The target was a Brix domain-containing protein from Archaea.

Target sequence: MIGLLITTGKNADSNSRLIAKALFLCVPGSRILWRGRRTLRSMVSKARKQHMTRLCVIQKNSGEGHSLGVLQIGTASWSWLSPAIEITAVSSPKIAKKLKQSTCLKITGKRSKDLGALISHCNSNEKAESRISATSKRISFHLSNIKLLSLGVSYEKHK

Starting binder sequence: SAEEERVRRRLRRLFRDHPFLENFGDEFEQDPAPDQDESGRALSPEQERIYDEAERLYDRLERLERRRRAAQ

Backbone model:
Amino acid sequence: MIGLLITTGKNADSNSRLIAKALFLCVPGSRILWRGRRTLRSMVSKARKQHMTRLCVIQKNSGEGHSLGVLQIGTASWSWLSPAIEITAVSSPKIAKKLKQSTCLKITGKRSKDLGALISHCNSNEKAESRISATSKRISFHLSNIKLLSLGVSYEKHK
Amino acid sequence: SAEEERVRRRLRRLFRDHPFLENFGDEFEQDPAPDQDESGRALSPEQERIYDEAERLYDRLERLERRRRAAQ
Repeated sequence: MIGLLITTGKNADSNSRLIAKALFLCVPGSRILWRGRRTLRSMVSKARKQHMTRLCVIQKNSGEGHSLGVLQIGTASWSWLSPAIEITAVSSPKIAKKLKQSTCLKITGKRSKDLGALISHCNSNEKAESRISATSKRISFHLSNIKLLSLGVSYEKHK
Repeated sequence: SAEEERVRRRLRRLFRDHPFLENFGDEFEQDPAPDQDESGRALSPEQERIYDEAERLYDRLERLERRRRAAQ
């Protein structure tokens, strides 16, 4: 497990936070550090201090949508990993129950290898507590058979 | 308050002395777009210490401002 820190852009809205929380709940060993007033370089520094090699940033685009990017953290640098995930729709059912982070994740679907590579996750043979289904058009998040979130998406290779 | 002004003065000195802080606290700062083949340099350990000091001072200033307003 390489470790994933999850944050938002500076202009986060409620959907940015919902996406971050769904990812956190589904991905064992991941952590959230809310952005606050920090620059991207400062977020990289915080991730390194927590021994995380990946930083996921969920940005609100200038329009209605969001972007999810993951950067790889080196010893003296960072770089965006490809692809970026553009998020065009967010569907969040109301959930009254307080949930604890999953201990075992399975990523499924035709784009599961792309998402797995982004967050450095390999499925195990153990029974999954959480599932992320990744297809060309949707990513959905489930924990303990509860649907947390569904996203309309597209995958954008580096330009 | 005098304590608030002392903290503001210390923050101004810190930003003056360390220009790499220029975007700290800038609510309108945009991150590089994640669909670009982009990379950057990490903060040095000294820059990290300076950033941490800026955070502590800003957090203290915000607490003092909230207490003053609550007392009004």

All structures and binding outcomes described here were computed predictions rather than measurements.

## Round 1: Gly25Gln

In the binder's second helix, Gly25, which shared a backbone hydrogen bond with target Arg37, became glutamine.

The variant greatly outperformed the starting design in silico and became the baseline. Gln25 had no steady target contact, but binder Phe24 now packed against target Arg41, binder Glu27 formed a salt bridge with that arginine, and binder Pro32 packed against target Trp80. Several contacts with target Lys10 disappeared. Glutamine favors helices more than glycine does, so it may have helped indirectly by steadying or repositioning this one.

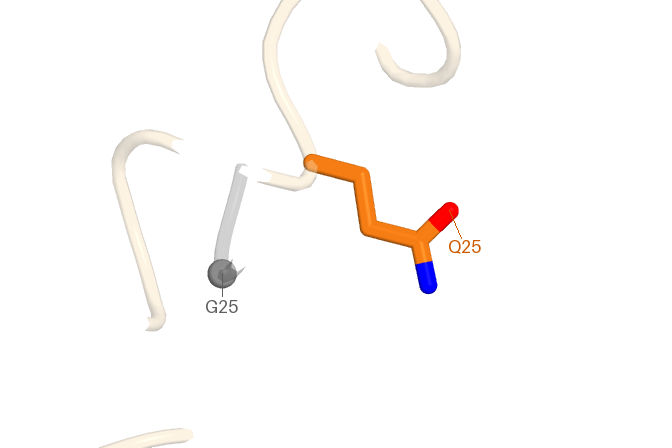
Gly25Gln, with the old binder overlaid on the new pose and no target residue near enough to draw (close-ups show old side chains gray, new ones orange and target residues blue). The close-ups each come from a single predicted structure, whose polar contacts are dashed; a bond that most other predictions lack is treated as absent in the text.

## Round 2: Arg41His, Ala42Lys and Glu62Tyr

Three binder positions changed together. Arg41, in the strand, made a backbone hydrogen bond to the target's own Arg41. Ala42, in the following loop, packed against target Ala76 and paired with its backbone. Glu62, in the third helix, formed a salt bridge with target Arg37.

The combination was predicted to stabilize the complex and was carried forward. His41 and Lys42 preserved the earlier contacts, and His41 added packing against target Ser77. Tyr62 packed against target Arg37, which lost its salt bridges to the binder but also an unfavorable neighbor, binder Arg66. Less crowding of positive charges may have helped, although no single mutation could be credited.

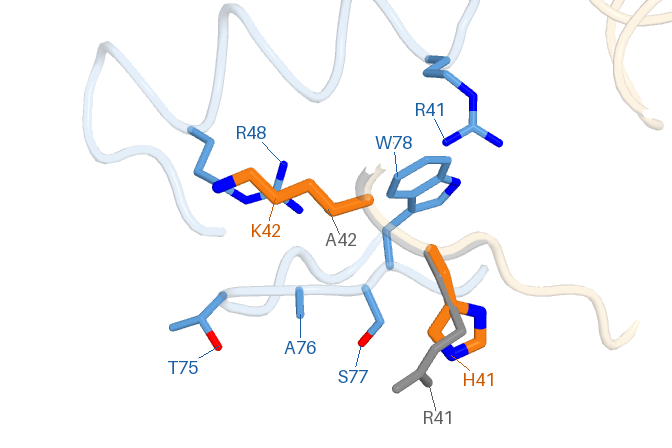
Ala42Lys and Arg41His beside target Arg41, Arg48, Thr75, Ala76, Ser77 and Trp78.

## Round 3: Glu29Asp, Asp37Glu and His41Arg

Binder Glu29, in the second helix, grazed target Lys10, and loop residue Asp37 packed against target His158. Binder His41 rested on target Ser77 and made a backbone hydrogen bond to target Arg41.

With all three replaced, the design underperformed the baseline in silico by a wide margin. Asp29 and Glu37 made only marginal contacts, and binder Lys42 lost its backbone pairing with target Ala76. The restored arginine lost the Ser77 packing and lay close to target Arg41, making repulsion a plausible, though not isolated, cause.

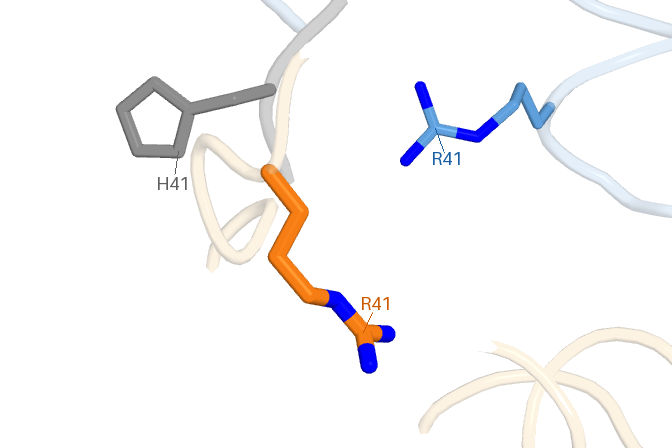
His41Arg near target Arg41, with the old binder overlaid on the new pose.

## Round 4: Glu48Met

Methionine replaced Glu48 of the binder's third helix, which hydrogen-bonded to target Ser45.

The mutation was predicted to destabilize the complex severely, and the binder could not be placed reliably. An uncharged, hydrophobic side chain was probably a poor partner for this polar patch.

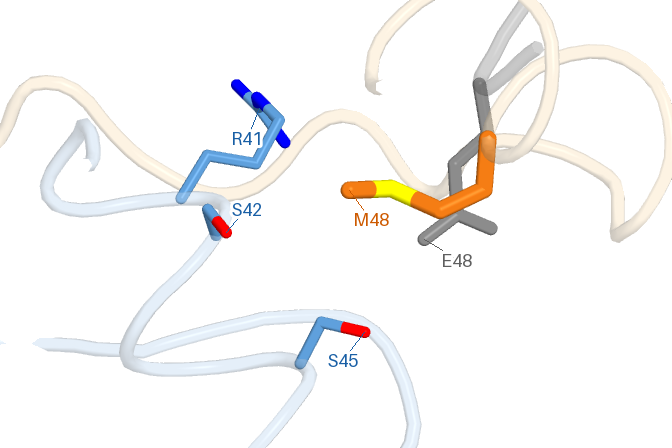
Glu48Met with target Arg41, Ser42 and Ser45.

## Round 5: Tyr51Trp

Tyr51, in the binder's third helix, hydrogen-bonded to target Thr39 and packed against both Thr39 and Arg41. It was exchanged for tryptophan.

In silico, the variant underperformed heavily. Trp51 reproduced those contacts, but binder Phe24 no longer packed against target Arg41, and binder Glu27 lost a backbone hydrogen bond to target Lys10. The larger ring may have displaced the second helix.

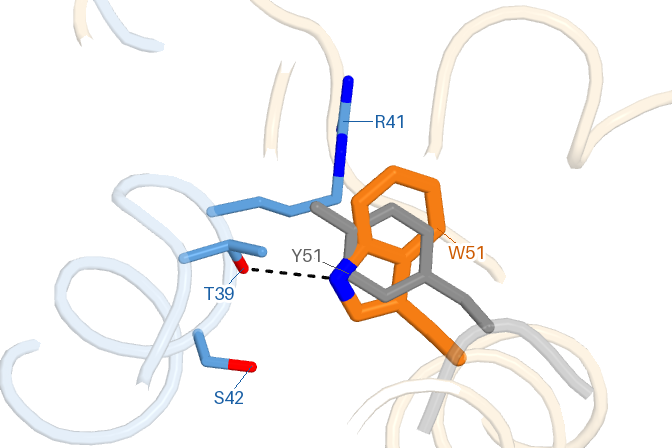
Tyr51Trp with target Thr39, Arg41 and Ser42.

## Round 6: Glu29Gln

Binder Glu29, which only brushed target Lys10, was changed to its neutral amide.

Predicted stability was essentially unchanged, and the baseline was retained. Gln29 made the same faint contact, suggesting that charge mattered little here.

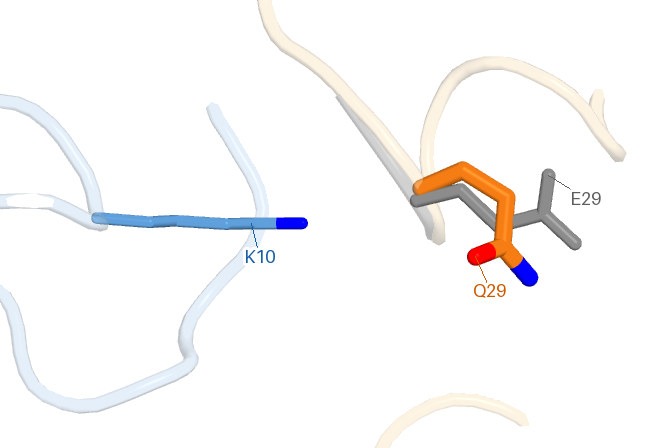
Glu29Gln near target Lys10.

## Round 7: Glu48Ser

Binder Glu48, the hydrogen-bond partner of target Ser45, was shortened to serine.

This variant greatly underperformed in silico and yielded no dependable pose. Since methionine offered length and serine polarity, yet neither sufficed, the position may have needed glutamate's reach together with its negative charge. Consistent with this, Glu48 had formed a salt bridge with target Arg48 in the starting design.

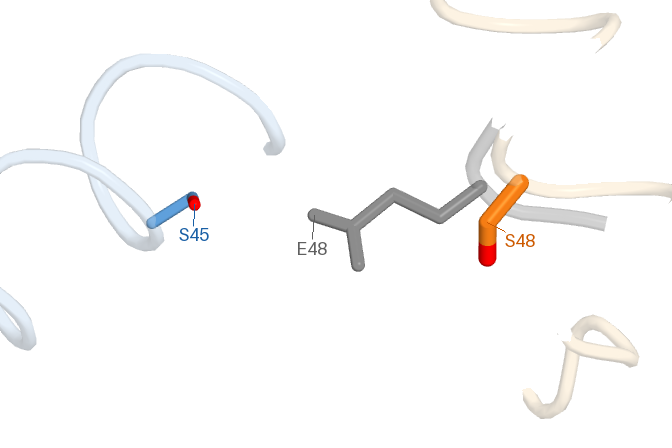
Glu48Ser near target Ser45.

## Round 8: Glu38Tyr

Tyrosine replaced Glu38 in the binder's strand, where the only contact had been backbone pairing with target Trp80.

The mutation was predicted to stabilize the complex, and the variant became the baseline. Tyr38 kept the pairing, packed against target Leu40, Leu71, Trp78 and Trp80, and hydrogen-bonded to Trp78. Binder Pro32 and Ala33 gained backbone hydrogen bonds to Trp80, while a few other contacts were lost. The aromatic ring probably covered a hydrophobic patch that glutamate had left unused.

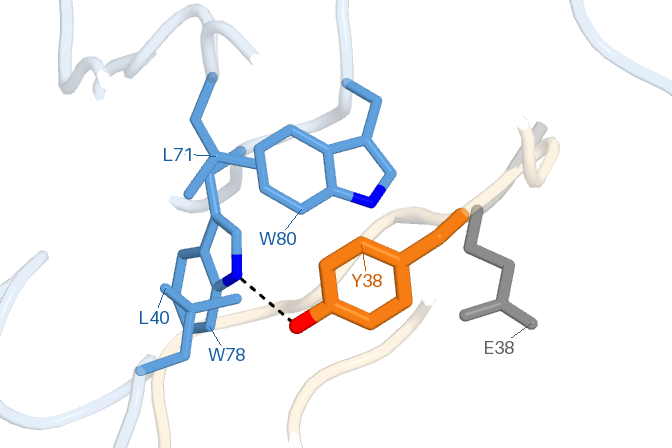
Glu38Tyr among target Leu40, Leu71, Trp78 and Trp80.

## Round 9: Lys42Arg

Binder Lys42, which packed against target Arg48 and Ala76 and paired with the Ala76 backbone, became arginine.

The variant performed on a par with the baseline in silico and was not adopted. Arg42 kept those contacts and added a hydrogen bond to the backbone of target Thr75. Its charge, however, sat close to target Arg48, which may have cancelled the gain.

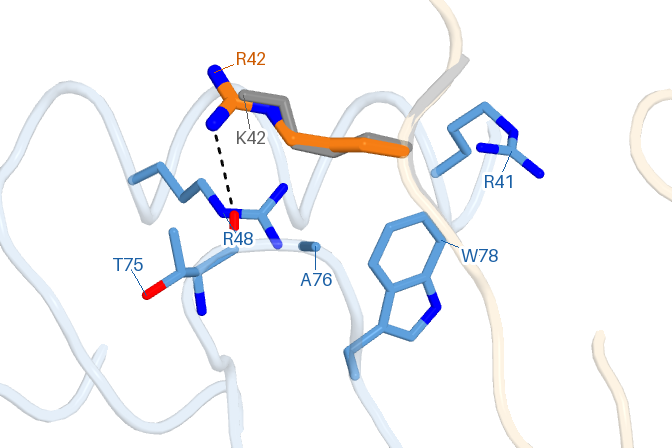
Lys42Arg with target Arg41, Arg48, Thr75, Ala76 and Trp78.

## Round 10: Glu27Arg

The charge was reversed at Glu27, which formed a salt bridge from the binder's second helix to target Arg41.

A large destabilization was predicted, and no reliable pose emerged. The mutation presumably replaced an attraction with repulsion between arginines.

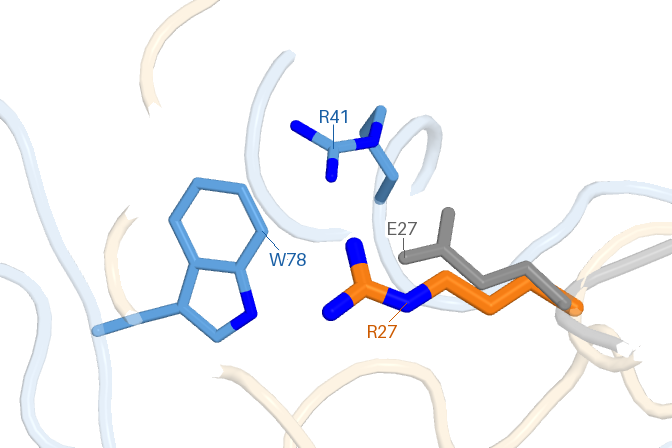
Glu27Arg near target Arg41 and Trp78, with the variant overlaid on the earlier design's pose.

## Round 11: Glu27Ala

The same binder glutamate, the salt-bridge partner of target Arg41, was trimmed to alanine.

The design underperformed markedly in silico. Ala27 made only a backbone hydrogen bond to target Lys10. Binder Pro32 lost its contacts with target Trp80, and binder Tyr38 its hydrogen bond to target Trp78. Removing the acid was thus costly even without adding a positive charge, suggesting that Glu27 helped anchor the wider interface.

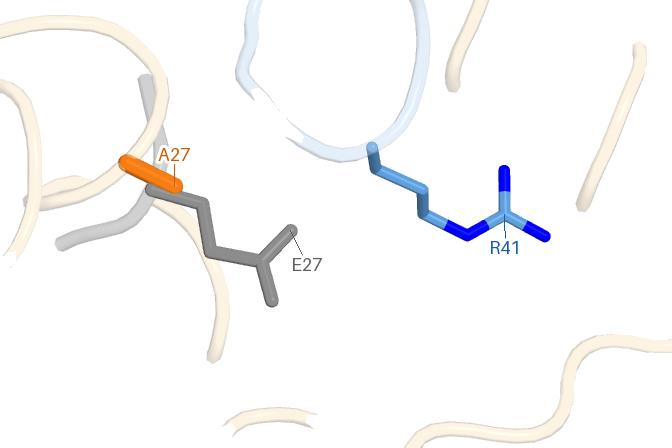
Glu27Ala near target Arg41.

## Round 12: Gln36Ser, Asp37Asn and Asp52Lys

These mutations replaced lightly engaged binder residues. In the loop, Gln36 grazed target Trp80 and His158, and Asp37 grazed His158 and Lys159. In the third helix, Asp52 just reached target Ser42.

No appreciable change in stability was predicted, so the baseline stood. Ser36 remained peripheral, Asn37 hydrogen-bonded to the backbone of target Lys159, and Lys52 approached the like-charged target Lys49. Binder Pro32 gained a backbone hydrogen bond to target Gln59, while it and Tyr38 lost theirs to target Trp80. Gains and losses may have balanced.

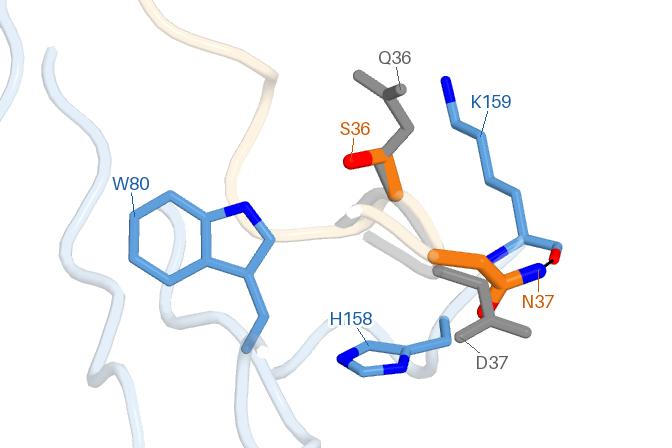
Asp37Asn and Gln36Ser with target Trp80, His158 and Lys159.

## Round 13: Asp52Asn

Binder Asp52, in marginal contact with target Ser42, was neutralized to asparagine.

The result roughly matched the baseline in silico and was not kept. Asn52 was equally peripheral, so the acid appeared dispensable.

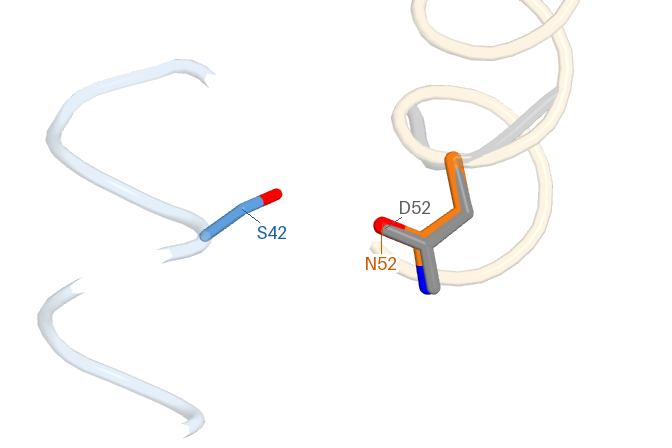
Asp52Asn near target Ser42.

## Round 14: Glu27Asp, Lys42Ser and Leu43Arg

Binder Glu27 formed a salt bridge with target Arg41, and loop residue Leu43 packed against the same arginine. Binder Lys42 lay against target Arg48 and Ala76, pairing with the latter's backbone.

Together, the three mutations were predicted to destabilize the complex strongly. Asp27 kept the salt bridge, Ser42 retained the Ala76 contacts but not the Arg48 packing, and Arg43 brought positive charge next to target Arg41. Binder Pro32 also lost its hold on target Trp80. Repulsion, lost packing or the shorter acid could each have contributed.

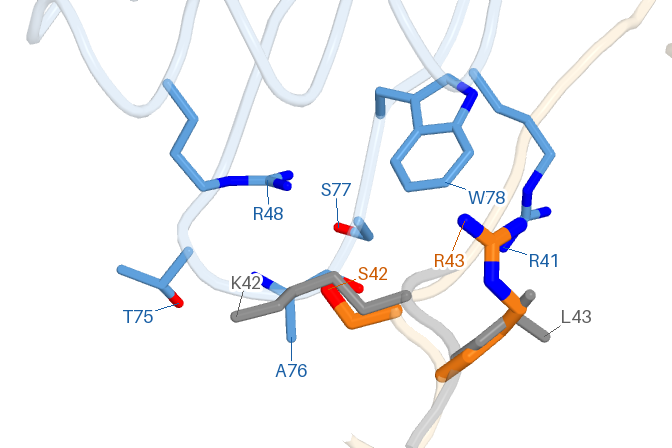
Lys42Ser and Leu43Arg with target Arg41, Arg48, Thr75, Ala76, Ser77 and Trp78.

## Round 15: Asp37Asn

Asparagine was tested alone at binder Asp37, which lightly touched target His158 and Lys159.

The variant neither outperformed nor underperformed appreciably in silico, and the baseline remained. Asn37 stayed marginal, although binder Pro32 gained a backbone hydrogen bond to target Gln59. The charge at position 37 seemed unimportant.

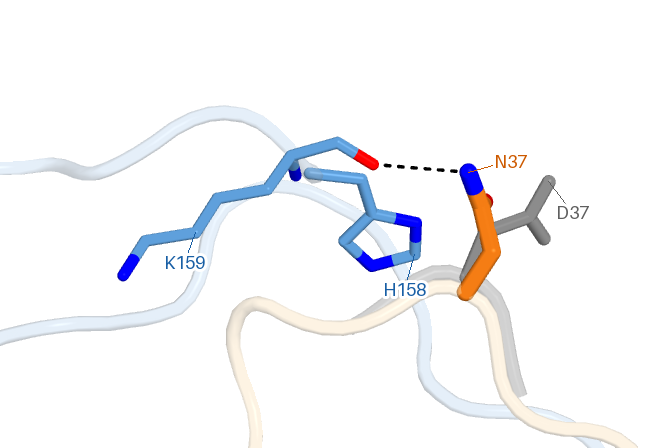
Asp37Asn beside target His158 and Lys159.

## Round 16: Phe28Ile, Pro34Asp and Glu55Ala

Binder Phe28, in the second helix, packed against target Thr39 and made a backbone hydrogen bond to Lys10. Loop residue Pro34 rested on target Gln59, Ser67, Gly69 and Trp80. Glu55, in the third helix, packed against target Thr39 and hydrogen-bonded to it and Ser42.

The triple mutant underperformed drastically in silico, with no trustworthy pose. It removed an aromatic ring, a rigid packing residue and a hydrogen-bonding side chain at once, so the loss could not be assigned to any one.

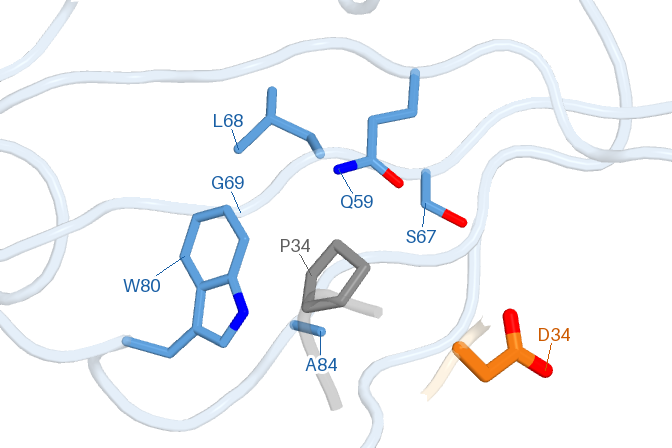
Pro34Asp with target Gln59, Ser67, Leu68, Gly69, Trp80 and Ala84, the variant overlaid on the earlier design's pose.

## Design and target preferences

The best design came from round 8 and carried Gly25Gln, Glu38Tyr, Arg41His, Ala42Lys and Glu62Tyr. It greatly outperformed the starting binder in silico, with a confidently predicted interface.

Final binder sequence: SAEEERVRRRLRRLFRDHPFLENFQDEFEQDPAPDQDYSGHKLSPEQERIYDEAERLYDRLYRLERRRRAAQ

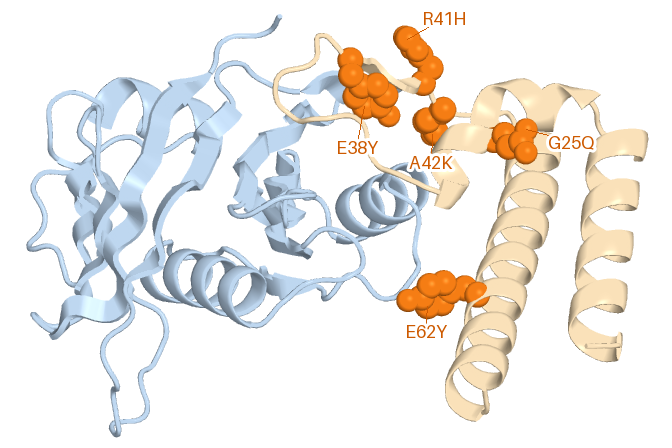
The final complex, with the target pale blue, the binder pale orange and side chains that differ from the start as orange spheres.

The predictions favored a binder that paired its backbone with target Ala76, Trp78 and Trp80 and placed tyrosine at position 38, against the target's leucine and tryptophan patch. Target Arg41 was best served by an acid at binder position 27, with Phe24, Leu43 and Tyr51 packed around it. Glutamine was preferred to glycine at binder position 25, and glutamate to methionine or serine at 48, although Glu48 was not among the final model's contacts.

Binder Phe28, Pro32, Pro34 and Glu55 also supplied packing or hydrogen bonds, and His41, Lys42 and Tyr62 were beneficial as a set, but their separate contributions were not established. Binder positions 29, 37 and 52 tolerated an amide in place of the acid. The predictions argued against enlarging Tyr51 to tryptophan, removing the acids at 27 or 48, and placing arginine near target Arg41, which accompanied a large computed loss whenever it was introduced at binder position 27, 41 or 43.